The target is a GntR family transcriptional regulator from Lachnospiraceae, possibly a single domain of the full protein.

Target sequence: MAVINYRDARPIYEQIADHYKQLILSGVMQEDEQMPSVRALAVELATNPNTIQKAYAELTREGFMYTVKGKGNFVAGNPNLMDRKKDELKNRLSEIRKEGAQLGIDMDALWAQTREDN

The binder is a nanobody, numbered sequentially along its chain, with the starting sequence: QVQLQESGGGLVQPGGSLRLSCAASGSTSGIVLRGWYRQDPGKGRELVALINSGGRKTYAGSVKGRFTISRDNAKNTVYLEMSSLKPEDTAVYYCNAIVRLPGNIFLDFWGQGTQVTVSS

Modelled complex:
């Protein structure tokens, strides 16, 4: 009845990270909710705090978690990671189109040239 | 303490259908997530489907459009409706329930598993 399945081929830190990913993706844990402290989770799962830190590092790297120094670790949400990146890129493109339009540049033609270069 | 019992597994031909059931008993009021996982011999447990207490459903890409998770709260039971079954769906299927504790610590409860075999 534990997050950790010792008969699983995955490393323990991956199992912990996958557990919290599923909680976030399913909507059980929402954006900005606080993650358990490393020490509290290590005690509950009867594992090394370094293993929890590794799982949390993985969650941060994948965009599921963020850290606020002195405050703890928090849910960032990841079903939207690619969508957020896509939105950021769309905003940059919008600013570029505005700048080009102000200069009188045909931005559709310019965009077509970038597809040829790629 | 939550106890889970799967049923409905068996042998079915490719293209066939099955419905799995998972009845929960014990201290079920704290359950925030129910789900189905599956496992091939020598591999890790793979997510199949989830349903949260608000009814939000999540599916693995490999089963989306073919499998449906649902629940009957009166019976404390979740179901996995499987259609268009393929040999690749052959596995032991486990149901899961998750209980939220203070401090955002979550306890997992697992059933014993039910075999699904898709073969001619």
């Amino acid at each position: 009845m534990a997050v950790i399945n010792y008969r699983d081929a995955r490393p323990i830190y991956e199992q912990i990270a996958d557990h919290y990913k599923q909680l976030i993706l399913s909507g059980v844990m929402q954006e900005d909710e606080q993650m358990p402290s490393v020490r509290a989770l290590a005690v509950e799962l009867a594992t090394n705090p370094n293993t929890i830190q590794k799982a949390y590092a993985e969650l941060t790297r994948e965009g599921f978690m963020y850290t606020v120094k002195g405050k703890g670790n928090f849910v960032a949400g990841n079903p939207n990671l690619m969508d957020r990146k896509k939105d950021e890129l769309k905003n940059r493109l919008s600013e570029i189109r505005k700048e080009g339009a102000q200069l009188g540049i045909d931005m559709d033609a310019l965009w077509a040239q970038t597809r040829e270069d790629n | 303490q939550v106890q889970l019992q799967e049923s409905g597994g068996g042998l079915v031909q490719p293209g066939g259908s099955l419905r799995l059931s998972c009845a929960a008993s014990g201290s079920t009021s704290g359950i925030v997530l129910r789900g189905w996982y599956r496992q091939d011999p020598g591999k890790g447990r793979e997510l199949v489907a989830l349903i949260n207490s608000g009814g939000r459903k999540t599916y693995a890409g490999s089963v989306k459009g073919r499998f449906t998770i649902s629940r009957d709260n009166a019976k404390n039971t979740v179901y996995l409706e499987m259609s268009s079954l393929k040999p690749e769906d052959t596995a032991v299927y486990y149901c899961n329930a998750i209980v939220r504790l203070p401090g955002n610590i979550f306890l997992d409860f697992w059933g014993q598993g039910t075999q699904v075999t898709v073969s001619s």

The site on the target takes in the N-terminus, a helical stretch from H19 to S26, a loop from V28 to S37, and a helix bearing A40, L41 and E44. The starting nanobody contacts it with all three CDR loops. Every structure and effect described here is predicted, with no input from binding measurements. Each step is compared with the parent sequence, meaning the best design so far.

Step 1 makes two CDR3 substitutions, G103E and D108N. G103 grazes target P36, and D108 lightly touches target M1, A2, V3 and H19. In their presence, predicted binding appears enhanced, and both are carried forward. E103 also brushes target A40, while N108 keeps the same faint contacts. Removing a negative charge at 108 may help, but the contacts explain little.

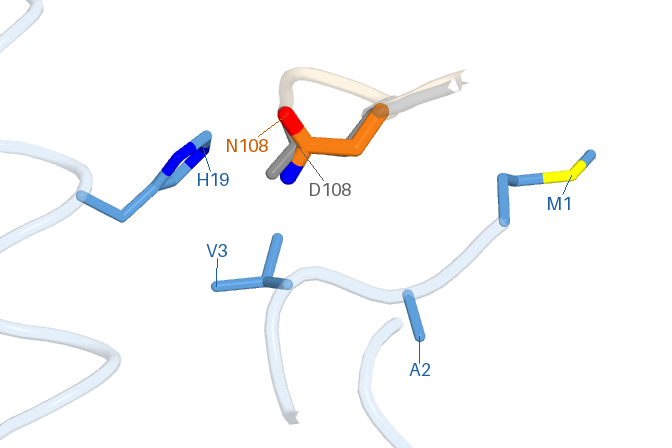
D108N beside target M1, A2, V3 and H19, with the old side chain gray, the new one orange and target residues blue. Dashes in these pictures mark polar contacts in a single prediction; the text follows the consensus of the predictions, so the two can differ.

Step 2 pairs N52L in CDR2 with I105L in CDR3. N52 hydrogen-bonds to the backbone of target S26, and I105 rests against target P36, A40, L41 and E44. With these substitutions, the binder likely ranks below the parent sequence, which stays. No reliable binding pose emerges. Leucine's side chain cannot form the hydrogen bond at 52 and branches differently from isoleucine at 105, so either change could be responsible.

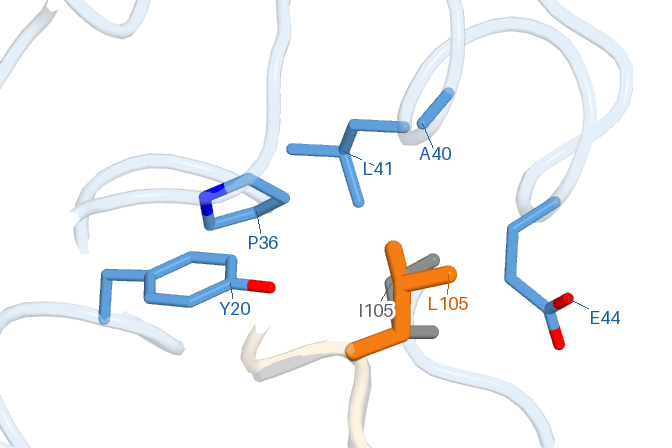
I105L with target Y20, P36, A40, L41 and E44.

Step 3 introduces R56K and N108L. R56, in CDR2, hydrogen-bonds to the backbone of target L25 and leans on target S26; N108 skims the target's N-terminus and H19. Applied to this binder, the pair is predicted to benefit binding and is kept. K56 preserves the arginine's contacts. L108 packs against target A2 and V3 and forms a backbone-to-backbone hydrogen bond with A2, a plausible source of the gain.

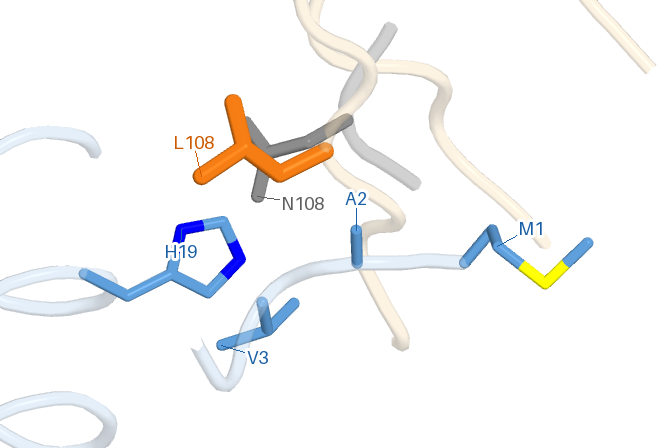
N108L with target M1, A2, V3 and H19.

Step 4 tries I105F alone, replacing the isoleucine seated on target P36, A40, L41 and E44. The substitution compromises predicted affinity and is dropped. F105 meets the same residues, but binder L108 loses its backbone bond to target A2. Accommodating the larger ring may displace the rest of CDR3.

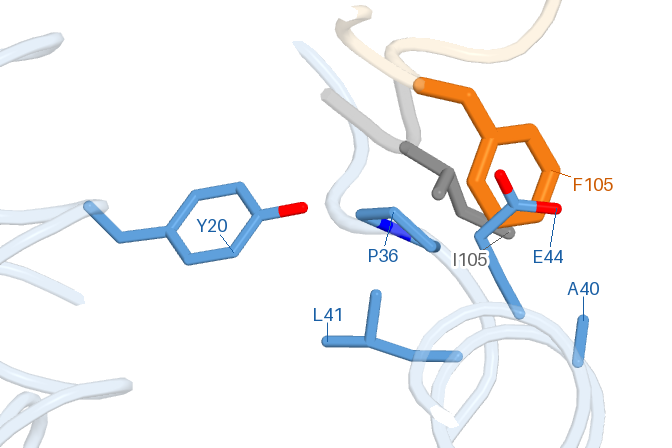
I105F with target Y20, P36, A40, L41 and E44.

Step 5 is L33A, shortening a CDR1 side chain that lies against target S26 and V28. This substitution within the binding region is predicted to favor binding and joins the parent sequence. A33 only grazes target V28. Binder R100 loses its hydrogen bond to that residue's backbone, while L108 gains packing against target H19. Less bulk in CDR1 may let CDR3 settle more comfortably.

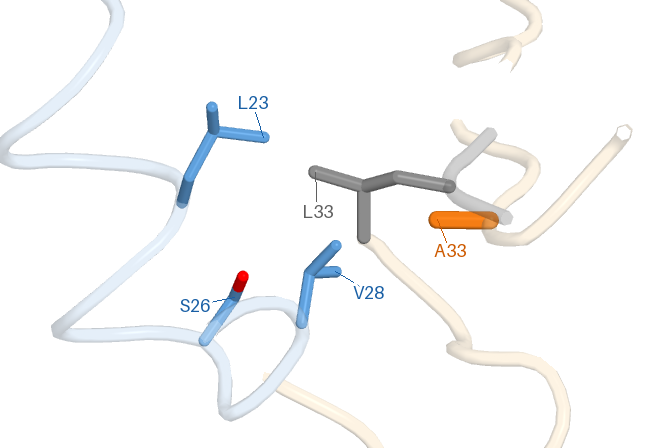
L33A with target L23, S26 and V28.

Step 6 makes G30S, at a CDR1 position with no persistent target contact. In its presence, modelled binding appears essentially unaffected, and the parent sequence keeps glycine. Serine finds no steady partner either, which probably explains the indifference.

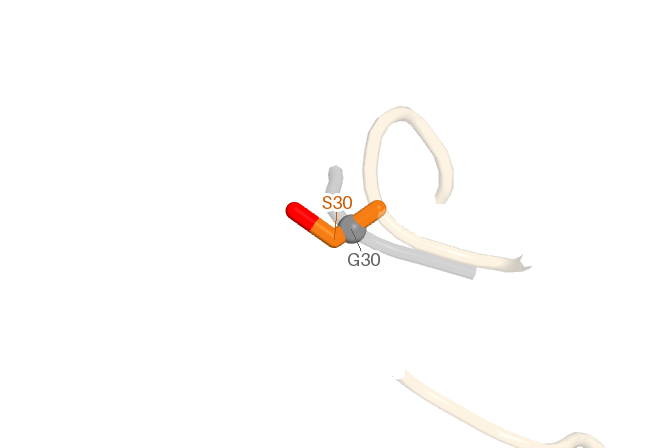
G30S, with no target residue near enough to draw.

Step 7 combines F106L and L108Y in CDR3. F106 packs against target Y20, L23, V28 and M29, and its backbone hydrogen-bonds to target H19; L108 contacts target A2, V3 and H19. With both, the binder likely ranks far below the parent sequence, and neither is kept. L106 retains only target L23 and M29. Y108 hydrogen-bonds to target H19 but trades A2 and V3 for M1. Binder I98 also leaves target L23, suggesting that poorer coverage of this hydrophobic patch contributes.

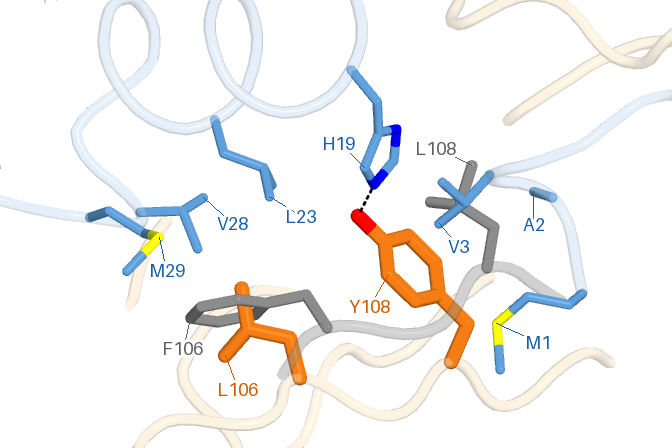
F106L and L108Y with target M1, A2, V3, H19, L23, V28 and M29.

Step 8 tests N104R and L108P. N104 touches target M29 and hydrogen-bonds to the backbone of target Q34, while its own backbone bonds to target Y20. L108 lies against target A2, V3 and H19. Applied together, they are predicted to be detrimental to binding and are set aside. R104 merely rests on target Q34, and P108 on target V3. Arginine may be too long for the asparagine's bonding geometry, and proline may constrain the loop.

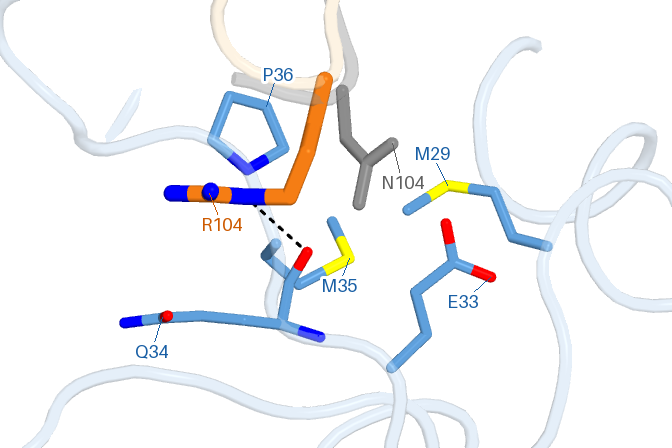
N104R with target M29, E33, Q34, M35 and P36.

Step 9 brings K56N and I105N. K56 leans on target S26, and I105 covers target P36, A40, L41 and E44. The substitutions severely compromise predicted affinity, so the parent sequence stands. The binder cannot be placed with confidence. A polar amide on the largely nonpolar surface beneath 105 is a likely cost, though K56N may contribute.

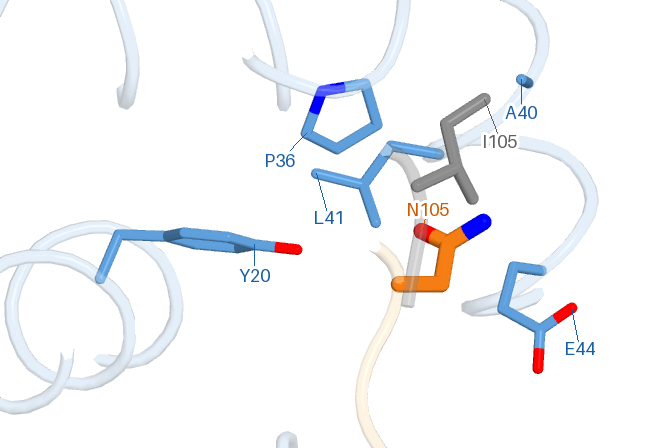
I105N with target Y20, P36, A40, L41 and E44.

Step 10 couples the reversion E103G with F106Y. E103 skims target M35, P36 and A40, while F106 sits on target Y20, L23, V28 and M29. These changes within the binding region are predicted to disfavor binding and are not retained. G103 grazes only target P36. Y106 gains a hydrogen bond to target E33 but stops packing against Y20. The hydroxyl may draw the ring out of place, or glycine may loosen the loop.

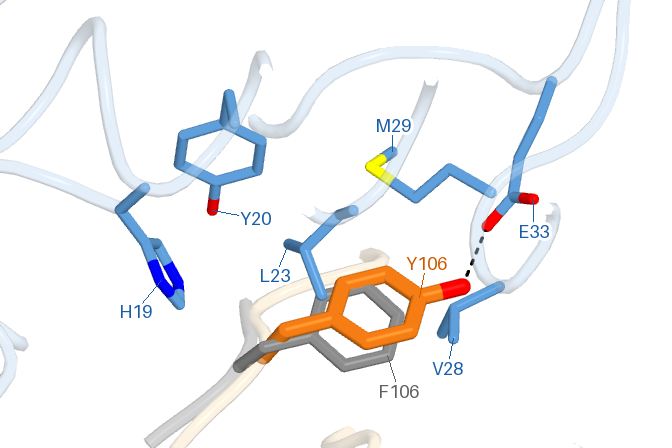
F106Y with target H19, Y20, L23, V28, M29 and E33.

Step 11 makes T58F and L108N. T58, in CDR2, hardly reaches target Q22 and S26; L108 rests on target A2, V3 and H19. In their presence, computed binding appears enhanced, and both enter the parent sequence. F58 lies against target L25 and S26, although binder N52 and K56 lose their contacts with that serine. N108 hydrogen-bonds to target H19 and, backbone to backbone, to A2, while binder F106 adds a backbone bond to target Y20. The new ring packing and hydrogen bonds plausibly outweigh the losses.

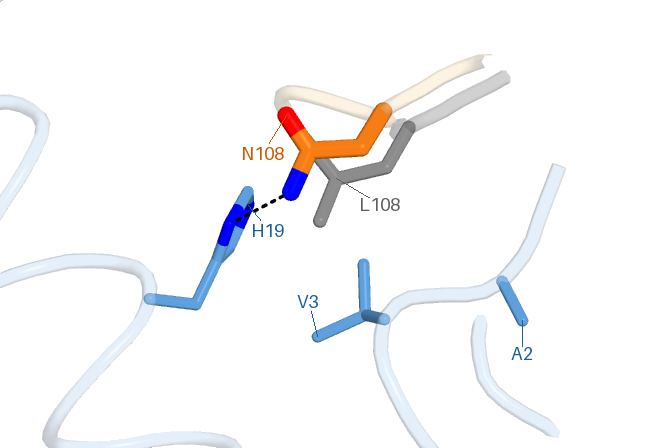
L108N with target A2, V3 and H19.

Step 12 introduces P102S and N104A in CDR3. P102 has no lasting target contact, whereas N104 links target Y20, M29 and Q34. With this pair, the binder likely ranks far below the parent sequence, which is retained. No dependable pose results. Losing the amide at 104 is a reasonable explanation, though removing proline could also relax the loop's shape.

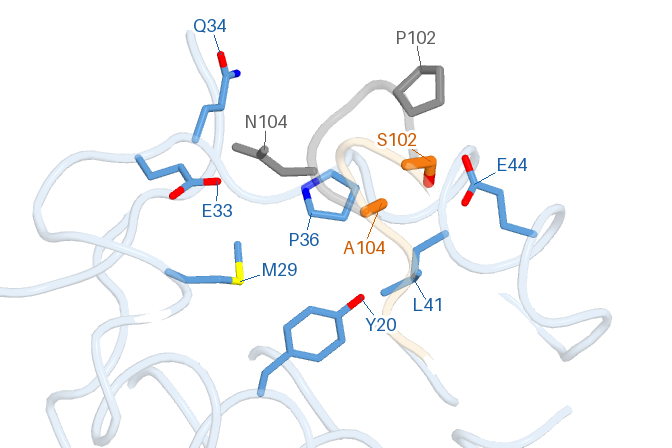
N104A and P102S with target Y20, M29, E33, Q34, P36, L41 and E44.

Step 13 combines I98L and I105F. I98, in CDR3, contacts target L23, and I105 sits on target P36, A40, L41 and E44. Applied to this binder, they are predicted to be strongly detrimental to binding and are discarded. L98 only brushes target L23 and V28. F105 keeps its neighbors, but the pose shifts, breaking the backbone bonds from binder N104 to target Y20 and from binder F106 to target H19. As in step 4, bulk at 105 may disturb CDR3, perhaps compounded by looser packing at 98.

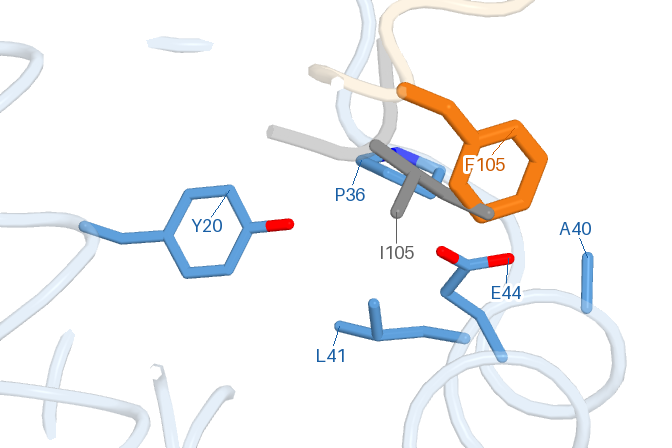
I105F with target Y20, P36, A40, L41 and E44.

Step 14 tests N104D alone, at the asparagine that touches target M29 and bonds to target Y20 and Q34. The substitution sharply compromises predicted affinity and is dropped. No trustworthy pose is found. Aspartate is nearly the same size, but its side chain cannot donate a hydrogen bond to a backbone carbonyl, and it brings negative charge near target E33. Both differences may matter.

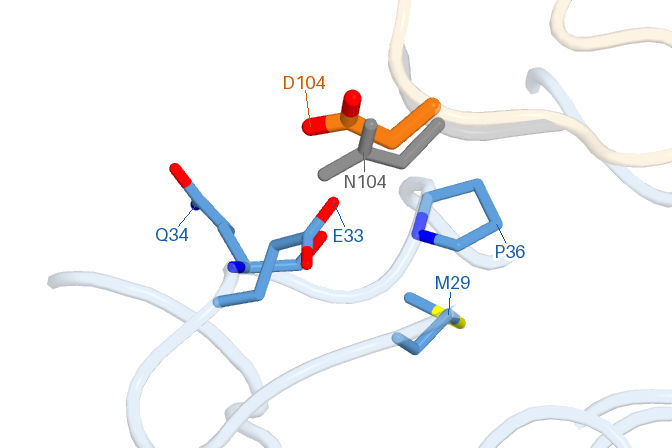
N104D with target M29, E33, Q34 and P36.

Step 15 is I105V, trimming the side chain that covers target P36, A40, L41 and E44. This change within the binding region has a roughly neutral influence on predicted binding, so isoleucine stays. V105 no longer reaches target A40, but binder E103 now packs there and hydrogen-bonds to target S37. Valine shares isoleucine's nonpolar, beta-branched shape, which probably explains the tolerance.

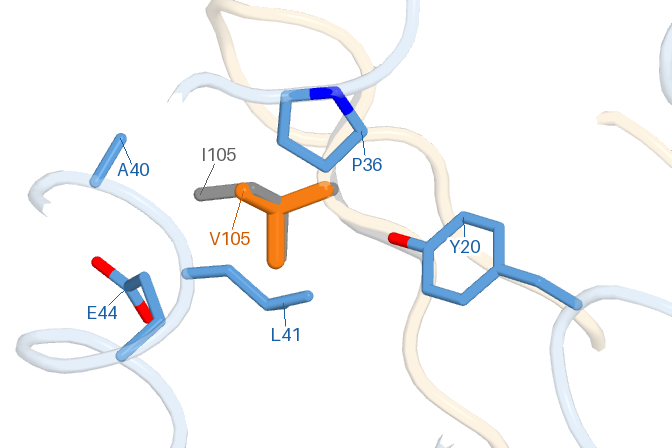
I105V with target Y20, P36, A40, L41 and E44.

Step 16 pairs S53T with N108D. S53, in CDR2, makes no steady contact, while N108 hydrogen-bonds to target A2 and H19. In their presence, predicted binding appears diminished, and neither is adopted. T53 also lacks a stable partner, and D108 keeps the bond to target H19 but loses that to A2. This points toward aspartate as the cost, consistent with step 1, although neither step isolates it.

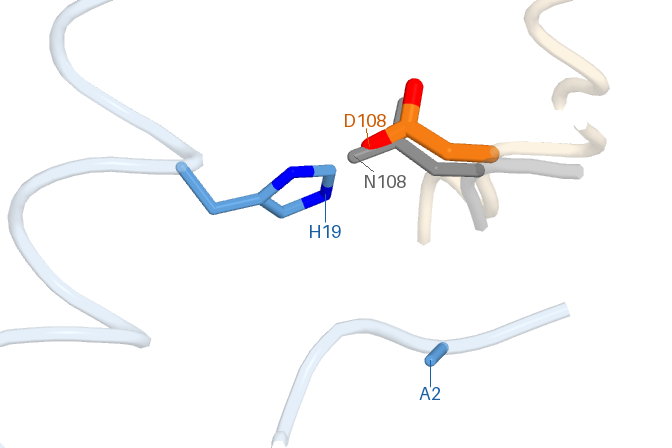
N108D with target A2 and H19.

Step 17 makes L101V and F106L in CDR3. L101 touches target E44; F106 covers target L23, V28 and M29, with backbone bonds to target H19 and Y20. With these substitutions, the binder likely ranks far below the parent sequence, which is unchanged. V101 loses steady contact, L106 gives up target V28 and Y20, and binder N104 parts from target Y20 and M29. A salt bridge from binder R100 to target E33 apparently cannot compensate. The echo of step 7 suggests that the ring at 106 matters.

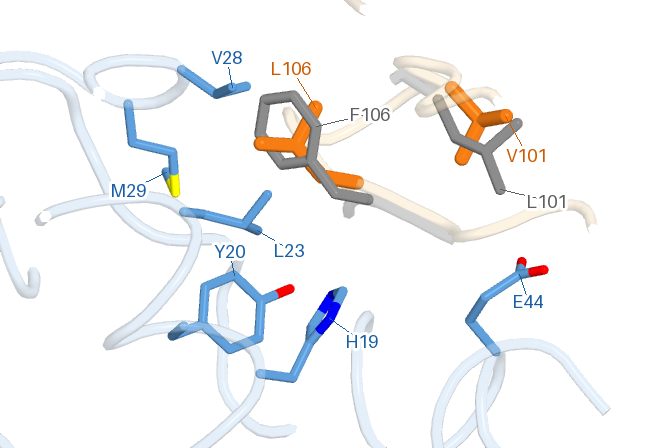
F106L and L101V with target H19, Y20, L23, V28, M29 and E44.

Step 18 introduces L50S and F58P in CDR2. L50 grazes target S26 and V28, and F58 rests against target L25 and S26. Applied together, they are predicted to be highly detrimental to binding and are not kept. S50 has no lasting contact, and P58 touches only target S26. Lost nonpolar packing may be the cause, and proline could also distort the binder's strand.

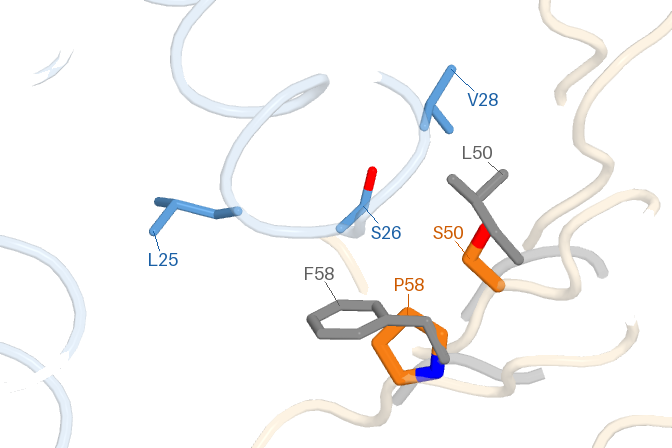
F58P and L50S with target L25, S26 and V28.

The best design is the parent sequence established in step 11, which differs from the start by L33A, R56K, T58F, G103E and D108N. It is predicted to bind far better than the starting nanobody, and its interface is modelled with confidence.

Final sequence: QVQLQESGGGLVQPGGSLRLSCAASGSTSGIVARGWYRQDPGKGRELVALINSGGKKFYAGSVKGRFTISRDNAKNTVYLEMSSLKPEDTAVYYCNAIVRLPENIFLNFWGQGTQVTVSS

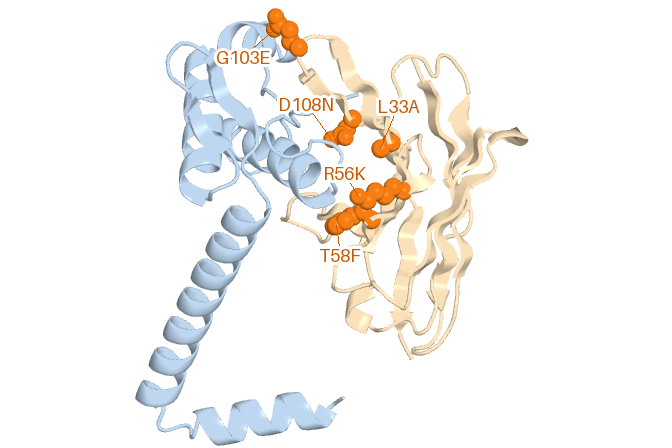
The whole final complex, with the target pale blue, the binder pale orange and side chains that differ from the start as orange spheres.

For this target, the predictions favor an interface carried by binder positions 104 to 106 in CDR3. Position 104 suits asparagine, a neutral amide able to bond to the backbone of target Q34. Position 105 suits a compact, beta-branched nonpolar residue, isoleucine or valine, against target P36, L41 and E44. Position 106 appears to suit phenylalanine over target L23, V28 and M29, with its backbone bonded to target H19 and Y20, although every replacement there comes with a second substitution.

Around that core, the predictions favor alanine over leucine at binder position 33, so more contact is not always better. Paired substitutions give more tentative support to phenylalanine at 58 against target L25 and S26, glutamate at 103, and an uncharged asparagine or leucine at 108 beside the target's N-terminus. The clearest things to avoid are aspartate at 104 and a bulky ring at 105. Designs with a polar residue at 105, leucine or tyrosine at 106, aspartate at 108, or proline at 58 or 108 are also predicted to bind less well, though accompanying substitutions may share that cost.